The starting design was a 123-residue nanobody (VHH) modelled against a bacterial addiction module toxin of the HicA family.

Target sequence: MKFRQVIEILNEYNITFLRNGKGSHKIYEGTHSGRTWMVVLSYDQLGDDAPKGTLDSIKRQSGIPKRRFRQ

Starting nanobody: QVQLQESGGGLVQAGGSLRLTCALSERTSSIKGMGWFRQPPGKEREFVASLNLNSGRTHYTDSVKGRFTISRDNAENTLYLQMNSLKTEDTAVYYCAADKIIFGFRDKEIEYWGQGTQVTVSS

A model of the two together, with the target as the first chain:
């Protein structure tokens, strides 16, 4: 799954770019399901592949149902 | 197909102001982010400002904070960049950009781009 696709899913759940962090880190934040979520992404290009471990961490940080990331 | 058309560029003296306009030919529900980039002479294209079309949240590169304002008019599908207190280092071709995502500072793989409008700031 590409980081562009990950971000499309995050934006669908109102989790959007907030600010840059250290290095290639990008901070995403938003509210859904009555809670505020913060997701840290680390990518250089939107076309980069998200490694499985990174994707698993994004699923936990975002509070998004895991099934959404299989599409 | 989404098309972007910039206007409002030109020649201005340092300390002056310009307002750039970007007309979006059609807005689908999928466009969530818009913004401005610029390419100074002999340099890479760089981020200037972005707008989350849903929340209205804005982001600016440090060198333009307090001088530039990004805004939009929903009724006319139009994005603006008000540029005040212009400096010679603001000289560049300015590009309008749009995407299905709300893109950040370092995202350069944006889906839709305008043709660019030249801004030249003379001393």
């Amino acid at each position: 799954m590409k980081f562009r696709q990950v971000i499309e899913i995050l934006n669908e759940y109102n989790i959007t770019f907030l600010r840059n962090g250290k290095g290639s880190h990008k901070i995403y934040e938003g509210t859904h399901s009555g809670r505020t979520w913060m997701v840290v992404l680390s990518y250089d290009q939107l076309g980069d592949d998200a490694p499985k471990g990174t994707l698993d961490s994004i699923k936990r940080q975002s509070g998004i149902p895991k099934r959404r990331f299989r599409q | 197909q989404v098309q972007l058309q910039e206007s409002g560029g030109g020649l201005v003296q340092a300390g002056g102001s310009l307002r750039l306009t970007c007309a979006l030919s059609e807005r689908t529900s999928s466009i969530k982010g818009m913004g401005w980039f610029r390419q100074p002479p002999g340099k890479e294209r760089e981020f200037v400002a972005s707008l989350n079309l849903n929340s209205g949240r804005t982001h600016y590169t440090d060198s333009v904070k307090g001088r530039f304002t990004i805004s939009r008019d929903n009724a006319e599908n139009t994005l603006y960049l008000q540029m005040n207190s212009l400096k010679t280092e603001d000289t560049a071709v300015y590009y309008c950009a749009a995407d299905k995502i709300i893109f950040g500072f370092r995202d350069k793989e944006i889906e839709y781009w305008g043709q660019g409008t030249q801004v030249t700031v003379s001393s």

Residues are numbered sequentially along each chain, not by an antibody scheme. All structures, and all changes in binding, were computed and none was checked by experiment.

The nanobody engaged the target mainly through CDR3. Against a target helix, binder D99 formed a salt bridge with R4, I101 lay on I7 and E8, and the backbone of I102 hydrogen-bonded to N11. Binder I101, D107 and E109 also reached the target loop spanning Y43 to L46. Along a target strand, binder I102 rested on T16, while H59 of CDR2 hydrogen-bonded to the backbone of F17 and L18. Each trial was built on and compared with the reference, the best design up to that point.

## Trial 1: D99I+I110E

The CDR3 mutations D99I+I110E were predicted to be damaging. Binder D99 had formed a salt bridge with target R4, which I110 only grazed, and the variant could not be placed reliably on the target. Isoleucine cannot pair with a charge, and the glutamate at 110 apparently did not compensate, although the two effects were not separated.

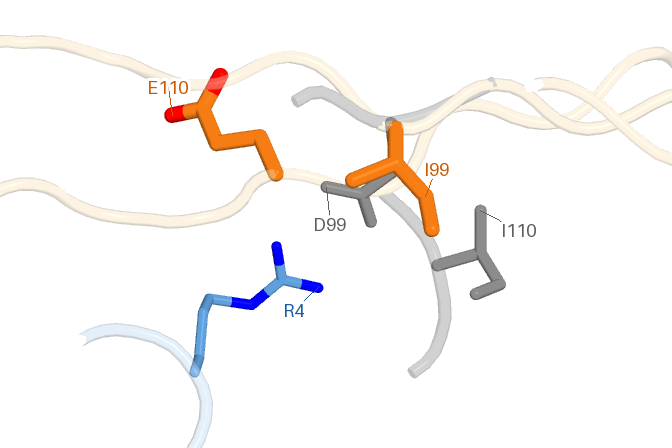
D99I+I110E superposed on the reference pose near target R4, with old side chains in gray, new ones in orange and target residues in blue. These views use one predicted model apiece and draw its polar contacts as dashes; some don't hold up in repeat predictions, and the text doesn't count them.

## Trial 2: I102V

With I102V in CDR3, predicted affinity was higher, and the variant became the reference. Valine kept the backbone hydrogen bond to target N11 and the contact with T16. In CDR2, N52 gained a hydrogen bond to T16 and R57 settled against target L18. Removing a methyl group while keeping the branched shape may have let CDR2 approach the strand more closely.

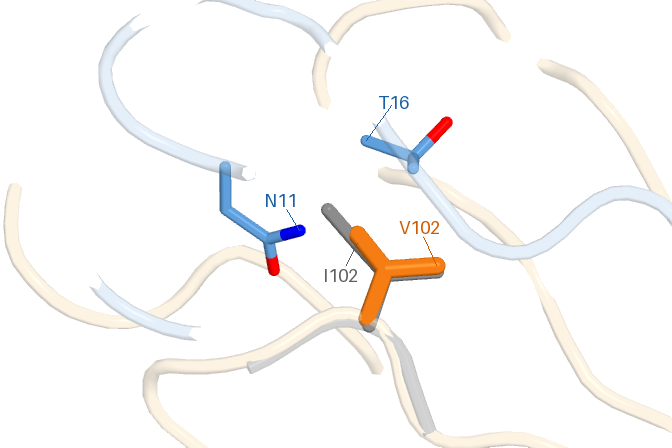
I102V with target N11 and T16.

## Trial 3: F103S

F103S in CDR3 was predicted to be tolerated, with no clear change, so it was not kept. The phenylalanine had only brushed target F17, and serine made marginal contacts with I7, F17, Y28 and Y43. The pose shifted: binder I101 traded target L46 for R4, and R106 reached the D44 backbone but neared the like-charged K26. Binder F105 left N20, and D107 lost its hydrogen bond to Y43. These gains and losses seemed to balance.

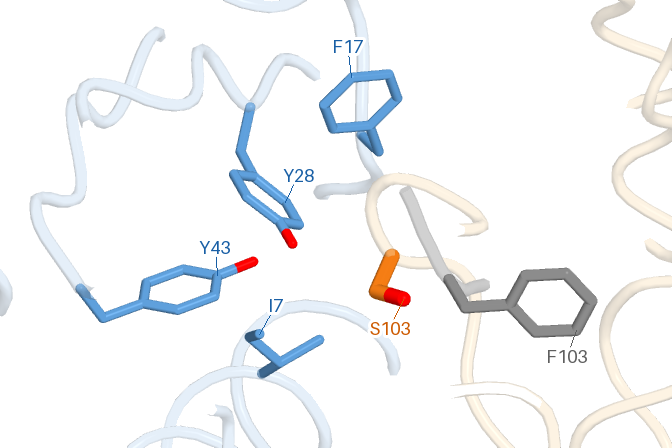
F103S with target I7, F17, Y28 and Y43.

## Trial 4: V102L+I110V

The modelled interaction became much weaker with V102L+I110V, both in CDR3. Binder V102 had sat against target N11 and T16, whereas I110 hardly reached R4. No dependable binding mode emerged for the variant. Leucine branches farther from the backbone than valine or isoleucine and may have fitted poorly beside T16, but I110V could also have contributed.

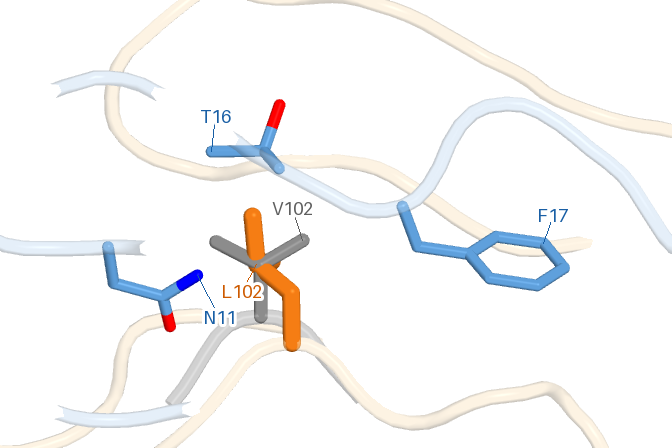
V102L with target N11, T16 and F17.

## Trial 5: N52F

N52F, in CDR2, was predicted to be severely damaging. The asparagine had hydrogen-bonded to target T16, and without it the nanobody had no credible placement. Phenylalanine offers no partner for the threonine hydroxyl, and its ring was probably too large for the space beside the strand.

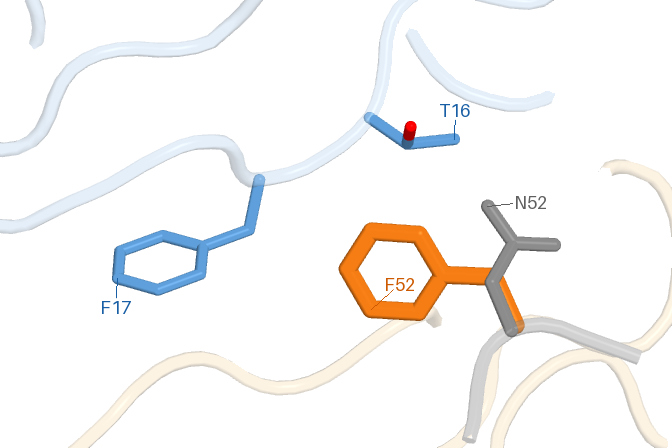
N52F with target T16 and F17.

## Trial 6: I101V+V102T

For the adjacent CDR3 mutations I101V+V102T, predicted affinity was far lower. Binder I101 had covered target I7, E8 and L46, and V102 had rested on T16. The variant's position on the target was uncertain. Shortening one side chain and adding a hydroxyl to the other both reduce nonpolar surface, which plausibly loosened the centre of the interface.

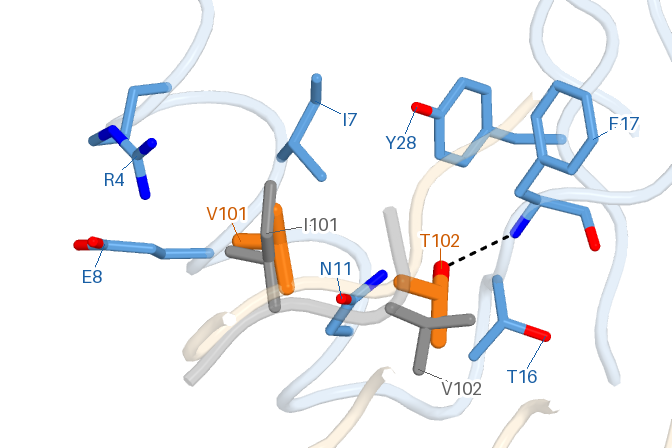
I101V+V102T with target R4, I7, E8, N11, T16, F17 and Y28.

## Trial 7: E109D

E109D in CDR3 was predicted to be strongly advantageous and was carried into the reference. Aspartate kept the backbone hydrogen bond to target R4 and the contact with L46, but gave up glutamate's contact with Q45 and its hydrogen bonds to the L46 and G47 backbone. Binder N54 gained a hydrogen bond to target N14.

Binder R106 moved toward target D44 and K26, while the I101–L46, F105–N20 and D107–Y43 contacts disappeared. Those same changes had brought no benefit in trial 3. The shorter acid may have sat more comfortably against the target loop, but the contacts did not explain so large a gain.

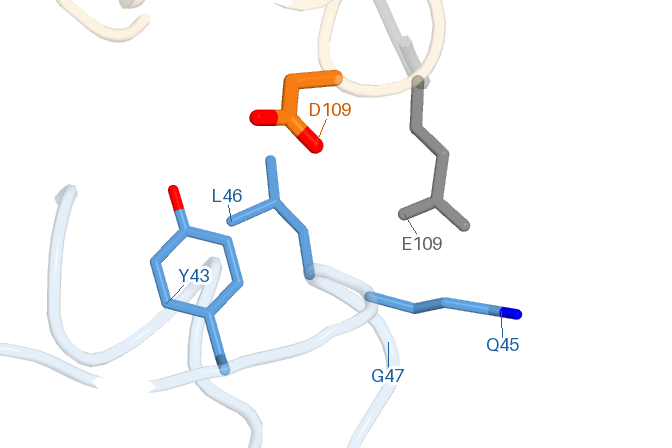
E109D with target Y43, Q45, L46 and G47.

## Trial 8: L53W+F103S

Combining L53W in CDR2 with F103S in CDR3 made the modelled interaction weaker. Neither residue at 53 touched the target consistently. In place of phenylalanine's faint contact with F17, S103 lay against target I7 and hydrogen-bonded through its backbone to Y28, and binder V102 gained a backbone-to-backbone bond with F17. However, binder N54 lost target N14 and F105 lost a contact with F17. Since F103S had been tolerated on an earlier reference, the bulky tryptophan may have been responsible, perhaps by disturbing CDR2.

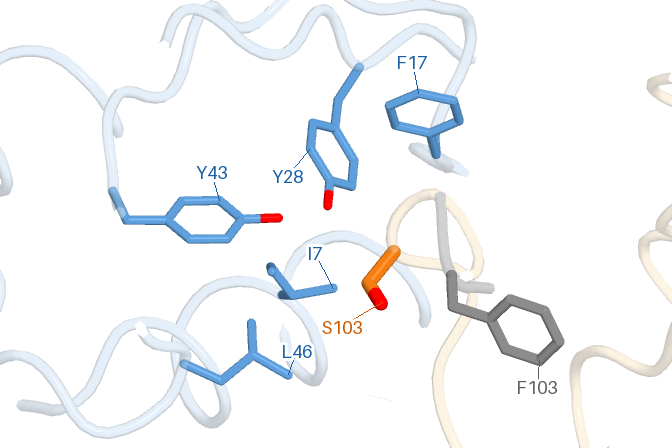
F103S with target I7, F17, Y28, Y43 and L46.

## Trial 9: I101Y+F103P

Predicted affinity was much lower for I101Y+F103P, both in CDR3. Binder I101 had fitted against target I7 and E8, while F103 only skimmed F17. The variant found no reliable position. Tyrosine could have crowded the helix, and proline could have forced an unsuitable backbone shape on the loop; either might account for the result.

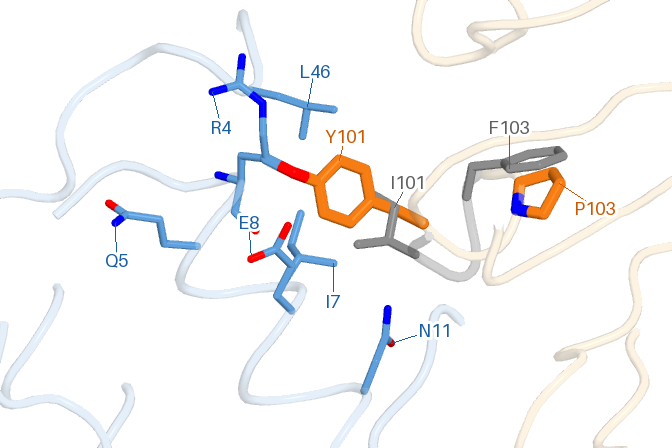
I101Y+F103P with target R4, Q5, I7, E8, N11 and L46.

## Trial 10: N52L+D99L

N52L in CDR2 and D99L in CDR3 were together predicted to be highly damaging. The original side chains had supplied a hydrogen bond to target T16 and a salt bridge to R4, respectively. Leucine can form neither, which probably explained why the complex could no longer be modelled with confidence.

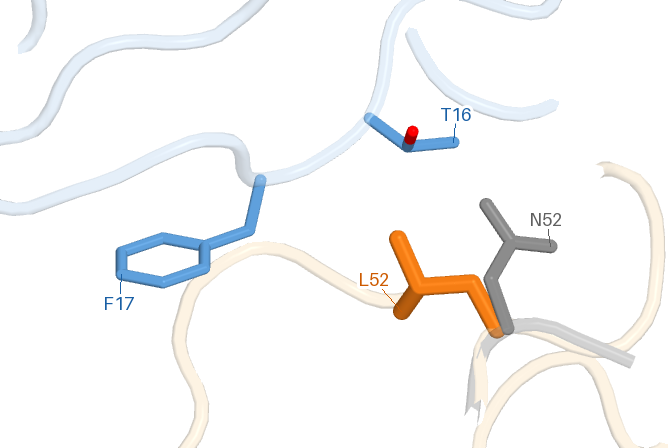
N52L superposed on the reference pose, with target T16 and F17.

## Trial 11: N52H

The modelled interaction was far weaker with N52H in CDR2. Like asparagine, histidine hydrogen-bonded to target T16, and it also lay against F17 and bonded to its backbone. Binder I101 regained target L46, while N54 lost its bond to N14. The added contacts did not explain the decline. The larger ring may have strained CDR2, suggesting that hydrogen bonding alone was insufficient at this position.

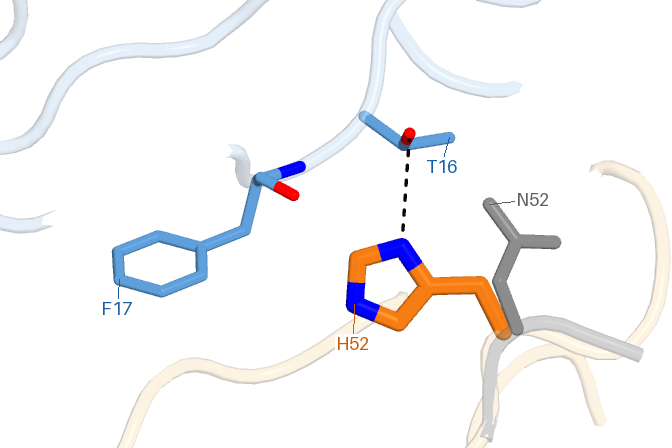
N52H with target T16 and F17.

## Trial 12: D109L

D109L in CDR3 gave a sharply lower predicted affinity. Aspartate had touched target L46 and hydrogen-bonded through its backbone to R4, and the leucine variant lacked a trustworthy pose. Although a nonpolar residue might seem a good neighbour for L46, only the acidic residues had supported a stable placement. Their charge or polarity may have suited the surroundings of R4 and the target loop.

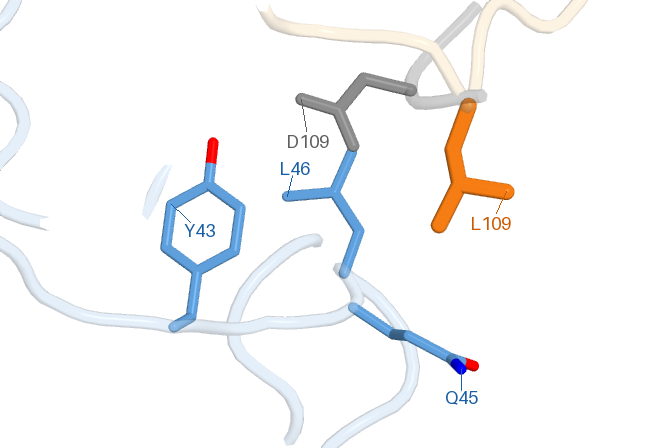
D109L superposed on the reference pose, with target Y43, Q45 and L46.

## Trial 13: N52L

On its own, N52L in CDR2 was predicted to be very damaging. The side chain could no longer hydrogen-bond to target T16, and no convincing complex was obtained. This mutation was thus sufficient for a loss like that in trial 10. As leucine is close to asparagine in shape, polarity appeared to matter here as well as size.

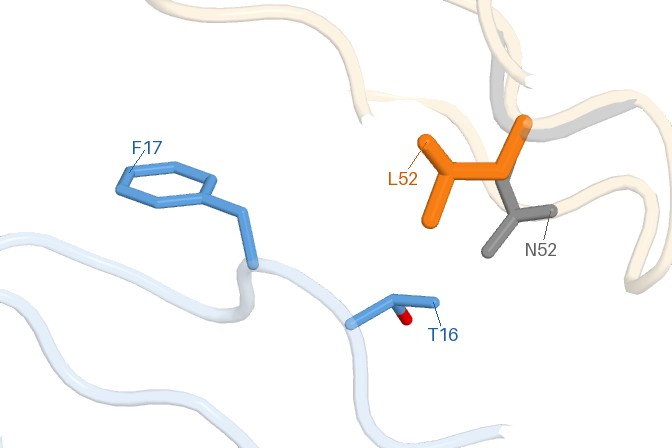
N52L superposed on the reference pose, beside target T16 and F17.

## Trial 14: D99Y+D109M

With D99Y+D109M in CDR3, the modelled interaction weakened greatly. Binder D99 had paired with the charge of target R4, and D109 had contacted both R4 and L46. The variant's placement was unreliable. Replacing both acids with larger, uncharged residues probably left the arginine poorly complemented, though the share of each mutation was unknown.

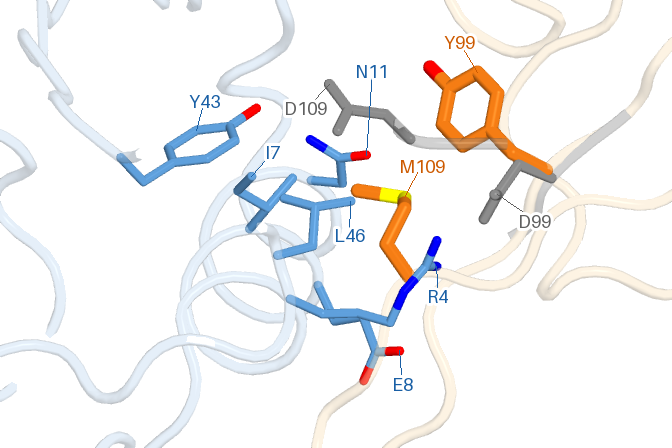
D99Y+D109M superposed on the reference pose, with target R4, I7, E8, N11, Y43 and L46.

## Trial 15: F103N+R106A

The CDR3 pair F103N+R106A was predicted to be heavily damaging. Binder F103 had made little contact with target F17, while R106 had hydrogen-bonded to the D44 backbone close to the positively charged K26. The variant had no well-defined pose. Alanine removed the like-charge pairing, but any relief was apparently outweighed by the lost hydrogen bond, by the asparagine at 103, or by both.

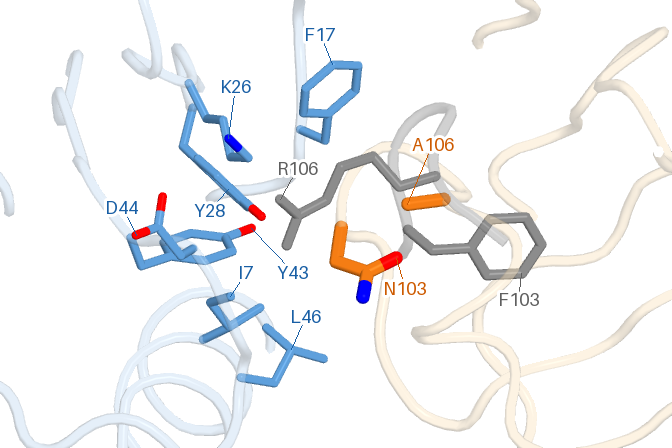
F103N+R106A with target I7, F17, K26, Y28, Y43, D44 and L46.

## Trial 16: G33E+F103S

G33E in CDR1, together with F103S in CDR3, was predicted to be advantageous, and both were kept. Position 33 had no persistent target contact before or after. As in trial 8, S103 replaced a slight touch on F17 with contact to target I7 and a backbone hydrogen bond to Y28, and binder V102 paired with the F17 backbone. Binder I101 also gained target R4, while the K32–N11 and F105–F17 contacts and D109's backbone bond to R4 were lost.

The small serine may have let CDR3 lie closer to the strand. However, the same serine contacts had accompanied a decline with L53W, and G33E was never tried alone, so the gain belonged to the pair.

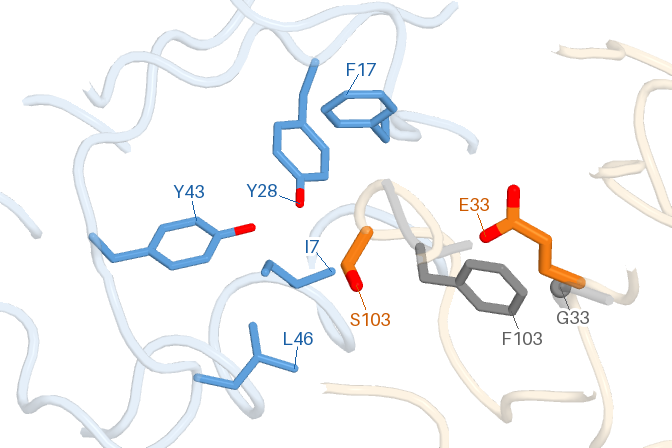
G33E+F103S with target I7, F17, Y28, Y43 and L46.

## The final design

The best design carried G33E+I102V+F103S+E109D. Its predicted affinity was far higher than that of the start, and its interface was modelled with confidence.

Final nanobody: QVQLQESGGGLVQAGGSLRLTCALSERTSSIKEMGWFRQPPGKEREFVASLNLNSGRTHYTDSVKGRFTISRDNAENTLYLQMNSLKTEDTAVYYCAADKIVSGFRDKDIEYWGQGTQVTVSS

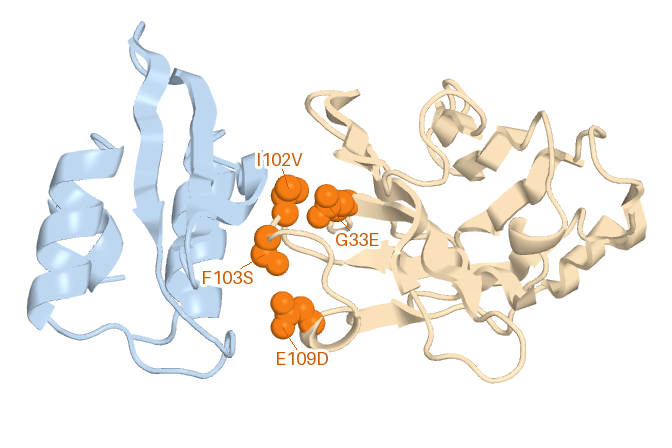
The final complex, with the target in pale blue, the binder in pale orange and side chains that differ from the start as orange spheres.

## What the predictions favored

Along the target strand from T16 to L18, the predictions favored a compact polar residue at binder position 52, where asparagine bonded to T16 and phenylalanine, histidine and leucine all fared much worse. Binder R57 and H59 added hydrogen bonds to the strand's backbone. Between strand and helix, they favored the small, branched V102, beside I101 on target R4, I7 and E8. Serine at 103 fitted against I7 and Y28, but helped only alongside G33E.

At the target loop, the short acid D109 against L46 gave the largest predicted gain. Binder R106 and K108 bonded to the D44 backbone there, and K108 also formed a salt bridge with D44. The predictions favored retaining D99 as well, although it was only ever changed in pairs and its salt bridge to R4 was not among the final contacts.

The changes to avoid were bulky or nonpolar residues at 52 and hydrophobic replacements for the CDR3 acids. Paired mutations also argued, less directly, against resizing I101, placing leucine or threonine at 102, or truncating R106. Overall, the models favored compact side chains and preserved polar groups over added bulk.